The target is an esterase family protein from Paenibacillaceae: MSVQPFPFFSGALYQRKLCNVYLPPSYDASPDRRYPVIYLLHGLYGHEASWLMKGNAEATLDAMIASGQLRESIVVMPSDGGYGQGTFYINWYNGGGRFEDYLLYDLIPAIDREFRTVADRSGRAVSGLSMGGYGAFMLALRNPELFGAAASISGALMSTALMTEDLLRTEISRMIGPLQGPYVREHDLHVLASRRVREAQRPALHFNCGTSDYLYPLNTAYKVLLDQLGYAHEYFEFEGEHNWDYFGTHLKEALRFIEQYFAQA

The starting binder is a nanobody: QLQLVESGGGLVQAGGSMRLSCAASGTSHYLIGGWHRQAPGKQRELVAKIFLEITNYDDSVKGRFTISRDNTKNTVYLQMNSLKVEDTAVYYCAAVDVLLPVERYWGQGTQVTVSS

Folding the sequences together gives this model.
Amino acid sequence: MSVQPFPFFSGALYQRKLCNVYLPPSYDASPDRRYPVIYLLHGLYGHEASWLMKGNAEATLDAMIASGQLRESIVVMPSDGGYGQGTFYINWYNGGGRFEDYLLYDLIPAIDREFRTVADRSGRAVSGLSMGGYGAFMLALRNPELFGAAASISGALMSTALMTEDLLRTEISRMIGPLQGPYVREHDLHVLASRRVREAQRPALHFNCGTSDYLYPLNTAYKVLLDQLGYAHEYFEFEGEHNWDYFGTHLKEALRFIEQYFAQA
Amino acid sequence: QLQLVESGGGLVQAGGSMRLSCAASGTSHYLIGGWHRQAPGKQRELVAKIFLEITNYDDSVKGRFTISRDNTKNTVYLQMNSLKVEDTAVYYCAAVDVLLPVERYWGQGTQVTVSS
Repeated sequence: MSVQPFPFFSGALYQRKLCNVYLPPSYDASPDRRYPVIYLLHGLYGHEASWLMKGNAEATLDAMIASGQLRESIVVMPSDGGYGQGTFYINWYNGGGRFEDYLLYDLIPAIDREFRTVADRSGRAVSGLSMGGYGAFMLALRNPELFGAAASISGALMSTALMTEDLLRTEISRMIGPLQGPYVREHDLHVLASRRVREAQRPALHFNCGTSDYLYPLNTAYKVLLDQLGYAHEYFEFEGEHNWDYFGTHLKEALRFIEQYFAQA
Repeated sequence: QLQLVESGGGLVQAGGSMRLSCAASGTSHYLIGGWHRQAPGKQRELVAKIFLEITNYDDSVKGRFTISRDNTKNTVYLQMNSLKVEDTAVYYCAAVDVLLPVERYWGQGTQVTVSS
């Protein structure tokens, strides 16, 4: 059985949490082998089973490993920690939850203790869809010592403007605080890329989006920013909308990019 | 330049239904995010908003109005059911420029009149 539930305690959230862990085919038979790890993040209204139930992730992983397009890897599918509309994987400004810390300081150490991982940035990547695409880029760009690569699928790749605009202000201010404050900038993917572009440890970035996806403008704007900064990246666009048919179909492009990073590290 | 086009307004009997549409044309840097309304002599007020898949409604329309998006047409809808005379207003859709965050852009508006 390639997927198993993994319970762990989160000190940051003061709760027991669950993730699903995909183990590569050789894991049980190769007790001396260590594997790279991919964290695979869900979108709004999702949970730790969303990629398995809606995104066909197990079959995609099996097929890509069997064909040699992806090296044998451990894949971790956590919840966003909130089990509601969405946490954006942020430590909320208002104190409503330390969801970034839950991933960084509770989940990652628990996985590295329990499983045979390559427990550094050379063997650790993060990916996700929509809110999880935002989360993947945010986590990697804020924590380049932990993640060497990030891949976003139809991601909410937003600037401060959309997260702080009056239409959504009540919800957004709980997460990122005052419009002109530093916390907003610390979670703005445009600002984060600008800070990292000249650093030796900057994460490798892949993103793709459907051309009929309402988030398509956010993805094209982010591509323009990265081009202007000179931040090396891979961007693809395909026909598709903002739905699990697209996300499940194009998971393979994200995984191929992550394989390229693992091969070079 | 952005052009927001509202459609679907008109006259309707109380208790009836109506669907408004807002479509955007122009550059790809705009995101349509909501509907507002302005009754005669009143200030423009938020009716409904949508960001990603998160929706929010003014309490006066909760359970009667539904905001939705058609991703293939870059179009946002407002389905209005169980209409009341106090829903009579000019309805405006709103968009933001993802590259110029402080400006909100409005359509010309569409009149909704609910008769008793």

The site combines a helical stretch around target Leu167, Leu168 and Glu171 with loops bearing Leu44, Phe88 and Tyr214. It is largely hydrophobic, with several acidic side chains. All structures and outcomes here come from computed predictions rather than measurements. Numbering runs sequentially along each chain, without an antibody scheme. Each trial modifies the current lead, the best design so far.

## Trial 1: G33M and R104K

Swapped into the starting design, G33M and R104K severely impair predicted binding. Beforehand, binder Gly33 in CDR1 grazes target Leu167, and Arg104 in CDR3 forms a salt bridge with target Asp166. The variant cannot be placed reliably. Methionine may crowd its surroundings, but either substitution could be responsible, and both are dropped.

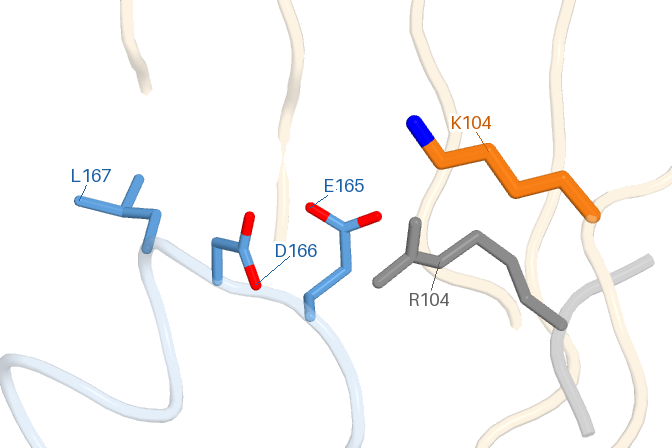
R104K is shown with the old side chain in gray, the new one in orange, and target Glu165, Asp166 and Leu167 in blue. In every panel, a dashed line is a polar contact in that particular model; the text follows the consensus of the predictions, so the two can differ.

## Trial 2: S28W and L52I

S28W with L52I pushes predicted binding sharply downward. Binder Ser28 only brushes the target, whereas Leu52 in CDR2 nestles among target Phe88, Ala156, Tyr214 and Leu215. No dependable pose emerges. Isoleucine branches closer to the backbone and may fit poorly, or tryptophan may be too bulky. Neither is kept.

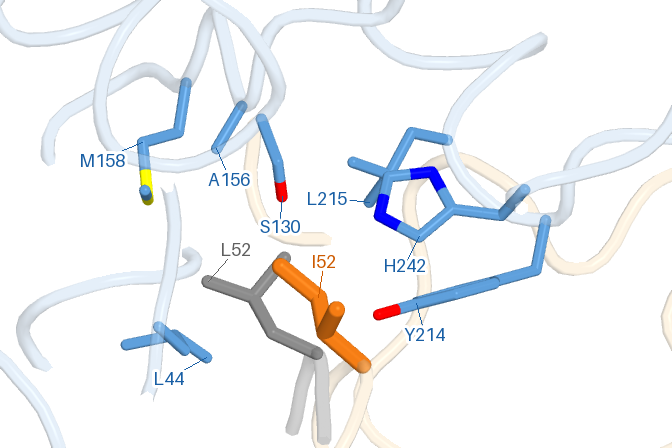
L52I is laid onto the earlier pose, near target Ala156, Tyr214 and Leu215.

## Trial 3: L31F and K49N

Against the current lead, L31F with K49N is predicted to be far worse. Binder Leu31 lightly touches target Tyr214, while Lys49 hydrogen-bonds to the backbone of target Leu167 and pairs with Glu171. Neutral asparagine cannot supply that salt bridge, a plausible cost, though the variant's placement is uncertain. The lead stands.

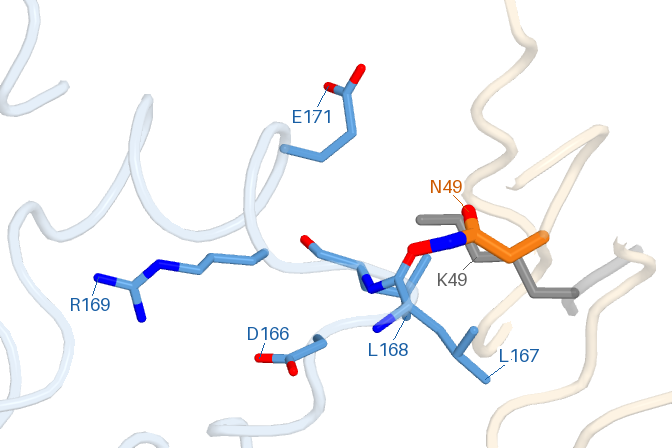
K49N appears beside target Leu167, Leu168 and Glu171.

## Trial 4: I54G and P101L

Introduced together, I54G and P101L greatly weaken modelled binding and are discarded. Binder Ile54 rests on target Leu44 and Phe88, and Pro101 on target Ala161. Glycine removes a hydrophobic side chain, and both substitutions could loosen their loops, but there is no trustworthy pose to confirm this.

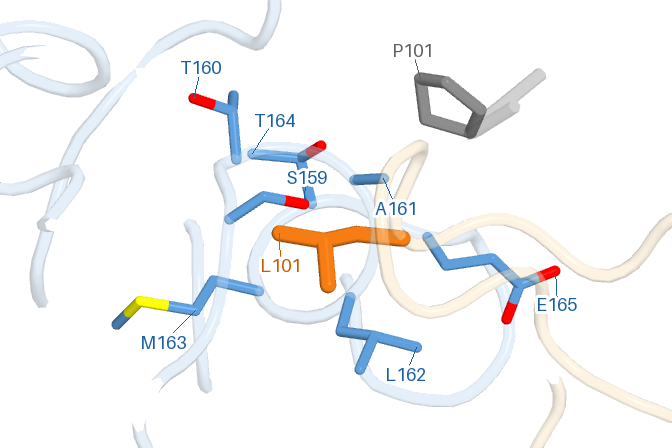
P101L is overlaid on the earlier pose, near target Ala161 and Leu162.

## Trial 5: F51W and N56T

F51W with N56T moves predicted binding downward. Binder Trp51 keeps phenylalanine's contacts with target Met158 and Leu168 and adds Met163 and Ile172, while Thr56 preserves the hydrogen bond to target Glu171. However, binder Leu52 loses target Ala156 and Leu215, so local gains may come at a neighbour's expense. The pair is dropped.

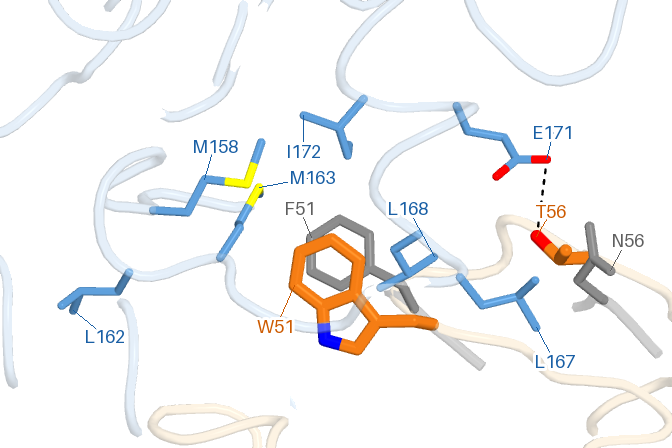
F51W and N56T are shown with target Met158, Met163, Leu168, Glu171 and Ile172.

## Trial 6: V98F and P101F

Compared with the current lead, V98F with P101F comes out far worse in the prediction. Binder Val98 lies against target Leu162 and Leu218, and Pro101 against target Ala161. Two aromatic rings may overfill this region or reshape CDR3, though no reliable arrangement is found. The starting design remains the lead.

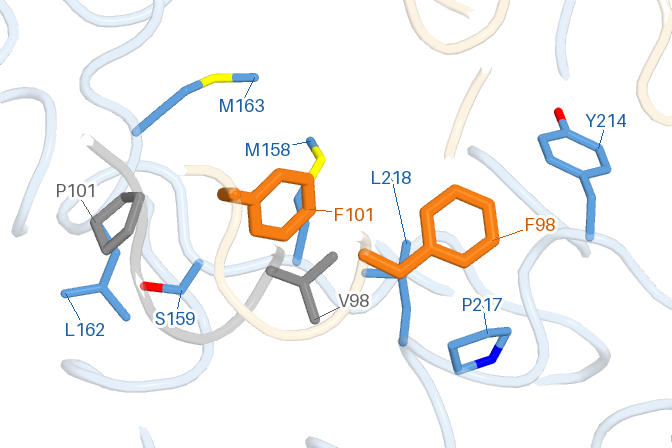
V98F and P101F appear near target Leu162, Met163, Pro217 and Leu218.

## Trial 7: I32A and I54M

Swapped into the current lead, I32A and I54M strongly boost predicted binding. Binder Ile32 has no steady target contact, yet the smaller Ala32 settles against target Leu167. Binder Met54 retains target Leu44 and Phe88 and also reaches Gln85. Elsewhere, binder His29, Leu31 and Phe51 gain target Tyr214, Leu168 and Ile172 respectively, while some earlier CDR2 contacts lapse.

Alanine may let CDR1 sit closer, and flexible methionine may follow the target's loops better, but their contributions cannot be separated here. Both are carried forward. In this new lead, binder Arg104 pairs with target Glu165.

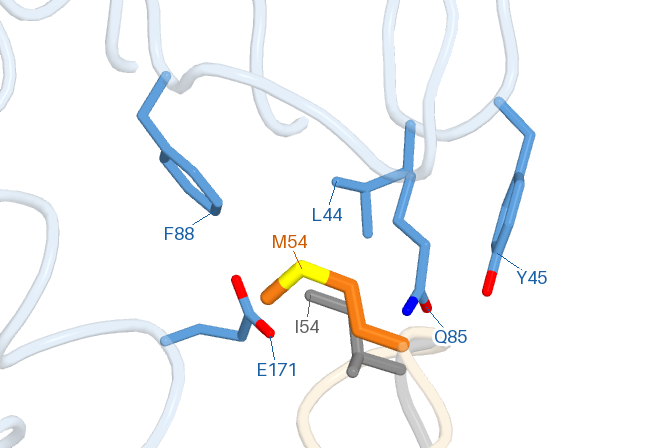
I54M is shown among target Leu44, Gln85 and Phe88.

## Trial 8: E53A and R104W

E53A with R104W lowers predicted binding. Binder Ala53 keeps a backbone hydrogen bond to target Tyr45 but loses glutamate's bond to Tyr214. Binder Trp104 still touches target Glu165 and Leu167, with a hydrogen bond replacing the salt bridge. Either polar loss could explain the decline, and the lead is unchanged.

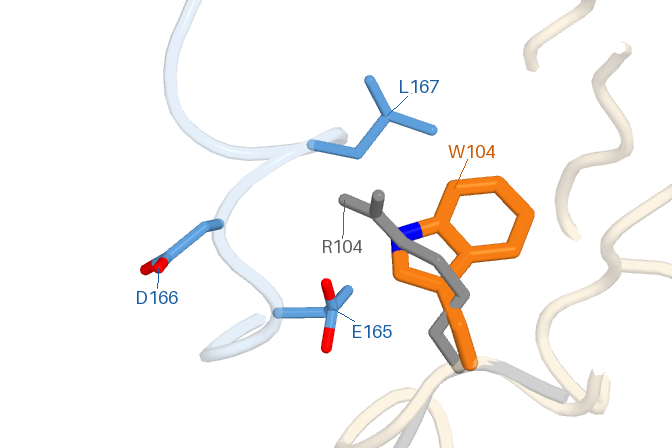
R104W appears with target Glu165, Asp166 and Leu167.

## Trial 9: L31M and R104H

Set against the current lead, L31M with R104H is computed to be worse. Binder Met31 extends beyond target Leu168 to Met163 and Leu218. Binder His104 hydrogen-bonds to target Glu165 but gives up the salt bridge and the Leu167 contact. Losing arginine's charge and reach may outweigh the added packing. Neither substitution stays.

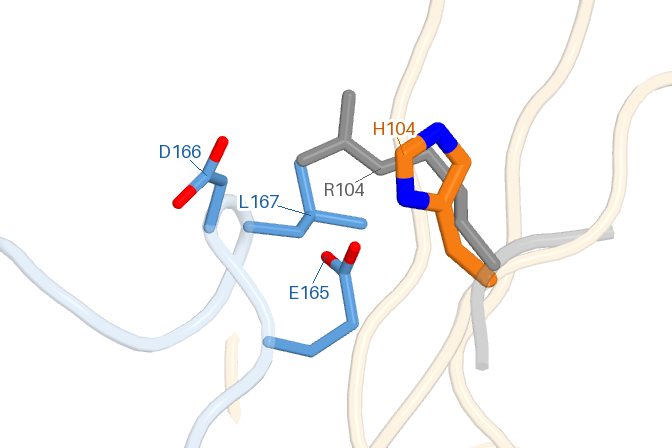
R104H is shown beside target Glu165, Asp166 and Leu167.

## Trial 10: V96I and R104W

Placed in the current lead, V96I and R104W badly impair modelled binding. Binder Val96 and Arg104 both lean on target Glu165 and Leu167. Afterward, Ile96 has no steady partner and Trp104 lies against target Asp166. The drop exceeds that of trial 8, which shares R104W, hinting that position 96 has little spare room. Both are discarded.

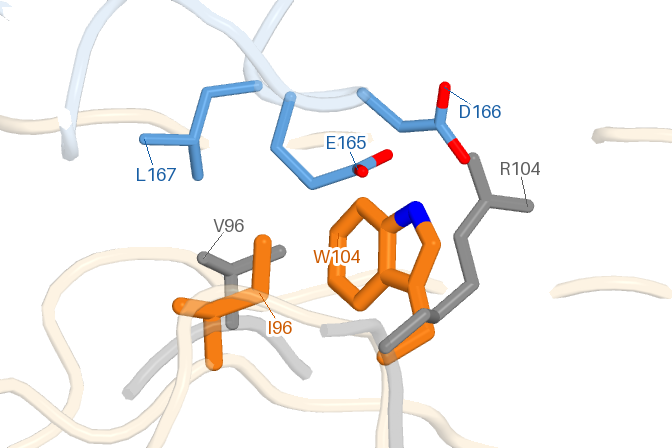
R104W and V96I appear with target Glu165, Asp166 and Leu167.

## Trial 11: M54T and R104K

M54T with R104K sends predicted binding steeply downward, leaving no credible pose. Threonine may be too short to span target Leu44, Gln85 and Phe88 as binder Met54 does. Lysine retains a charge for target Glu165 but lacks arginine's broad hydrogen-bonding group. Either could matter, and the lead stands.

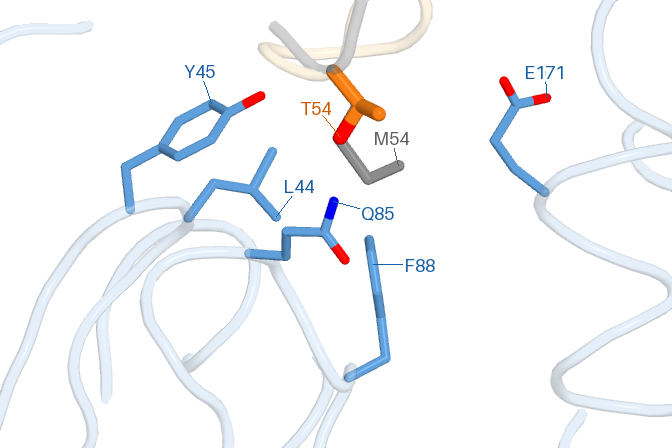
M54T is shown near target Leu44, Gln85 and Phe88.

## Trial 12: A32I and L99Y

Relative to the current lead, A32I with L99Y is predicted to be far worse. Restored binder Ile32 loses target Leu167, and Tyr99 trades leucine's contact with target Pro217 for Ala221 and Val224. The nanobody shifts, and its Lys49 loses the hydrogen bond to target Leu167. This fits a preference for a small residue at 32, although tyrosine could also drive the movement. Neither is kept.

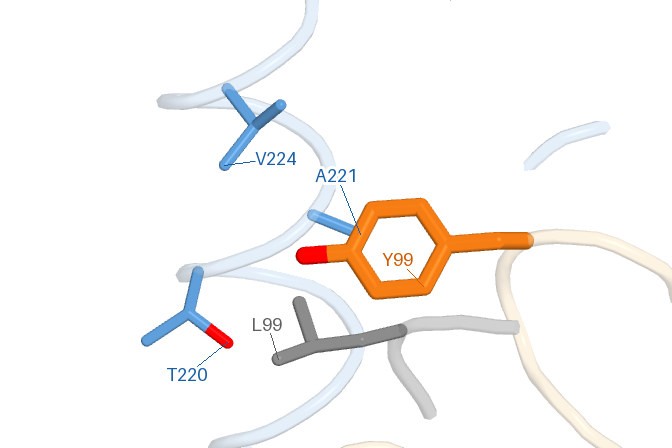
L99Y appears near target Thr220, Ala221 and Val224, with the old binder laid onto the new pose.

## Trial 13: G33A and V98A

Added to the current lead, G33A and V98A boost predicted binding. Binder Ala33, like glycine, only grazes target Leu167, and Ala98 gives up most of valine's contact with target Pro217 and Leu218. The gains lie elsewhere: binder Leu31 meets target Leu218, Ala32 meets Leu168, and Phe51 meets Glu171, although binder Leu52 stops packing against target Tyr214. Alanine may steady the backbone at 33 or free space at 98. Both are carried forward.

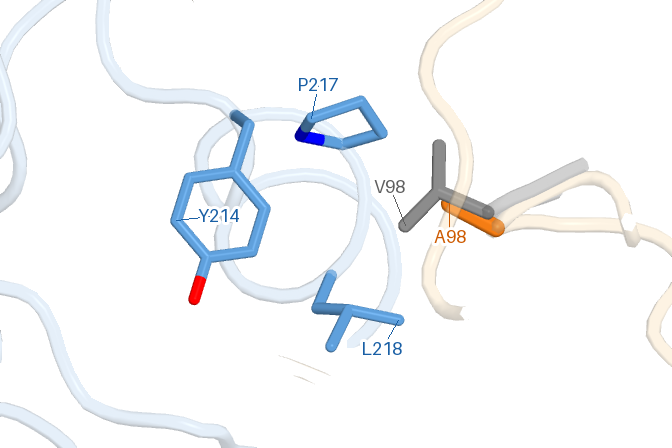
V98A is shown with target Tyr214, Pro217 and Leu218.

## Trial 14: Y30F and L99S

Y30F with L99S pushes predicted binding downward. Either ring at binder position 30 merely skims target Tyr214, but Ser99 loses leucine's contact with target Pro217, and binder Leu31 leaves target Leu218. A small polar side chain probably covers this hydrophobic patch poorly. The pair is dropped.

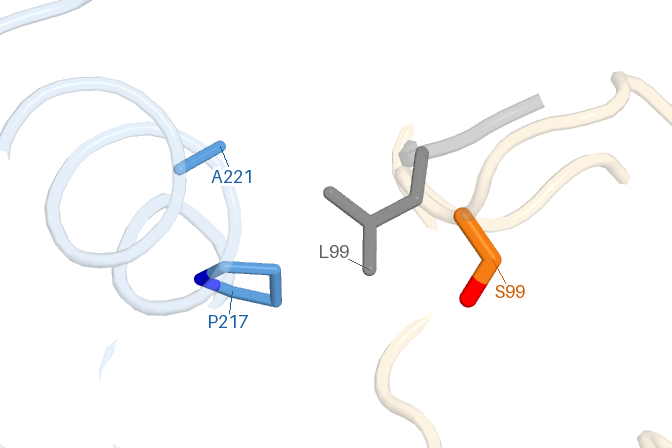
L99S appears beside target Pro217 and Ala221.

## Trial 15: E103K and R104T

Against the current lead, E103K with R104T is predicted to be worse. Binder Thr104 hydrogen-bonds to target Glu165 but loses arginine's salt bridge and packing. Binder Lys103, like the glutamate it replaces, hardly reaches Glu165, so a positive charge next door does not appear to compensate. The lead stands.

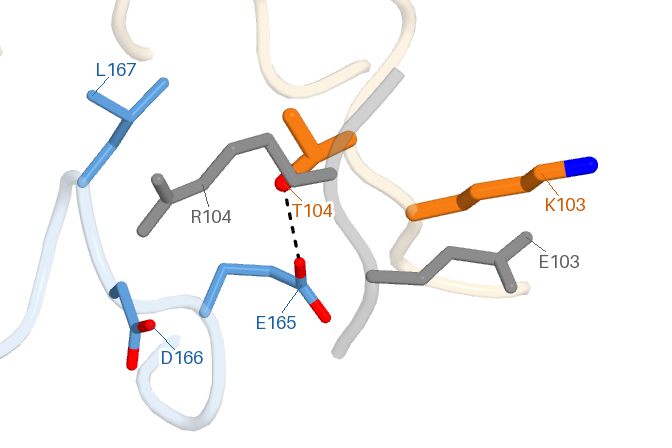
R104T and E103K are shown with target Glu165, Asp166 and Leu167.

## What this target wants

The best design comes from trial 13, carries I32A, G33A, I54M and V98A, and is predicted to bind far better than the start, with a confidently modelled interface: QLQLVESGGGLVQAGGSMRLSCAASGTSHYLAAGWHRQAPGKQRELVAKIFLEMTNYDDSVKGRFTISRDNTKNTVYLQMNSLKVEDTAVYYCAAVDALLPVERYWGQGTQVTVSS

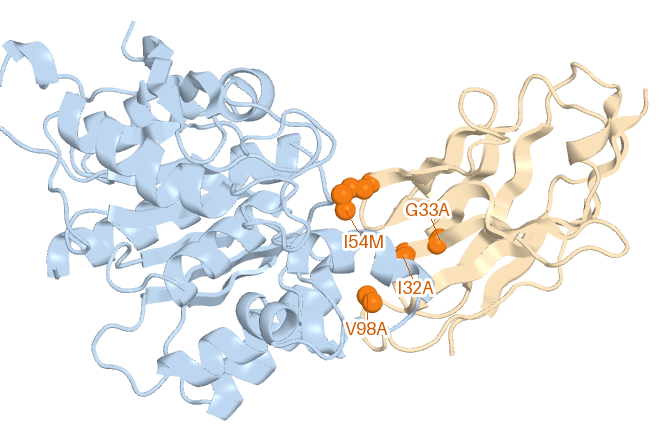
The final complex shows the target in pale blue and the binder in pale orange, with side chains that differ from the start as orange spheres.

The predictions favor close hydrophobic packing around target Leu167 and Leu168, supplied by binder Ala32, Phe51 and Val96. They favor a long, flexible Met54 across target Leu44, Gln85 and Phe88, with binder Leu52 also on Phe88 and Leu99 on target Pro217. Binder His29 and framework Arg69 and Asn71 cover target Tyr214.

Among polar contacts, they favor keeping binder Arg104 paired with target Glu165, since every variant replacing it fares worse, though always alongside another substitution. Binder Lys49 and Asn56 add hydrogen bonds to the target's Leu167 backbone and to Glu171, respectively, and binder Pro101 makes backbone hydrogen bonds with target Thr164 and Glu165.

Small side chains are favored at binder positions 32, 33 and 98, where alanine appears to help neighbouring residues fit. The predictions disfavor variants that put large aromatics into CDR3, shorten positions 54 or 99, or remove the positive charge at 49 or 104. Because substitutions come in pairs, these preferences are inferences, and each is best judged by its effect on the whole interface.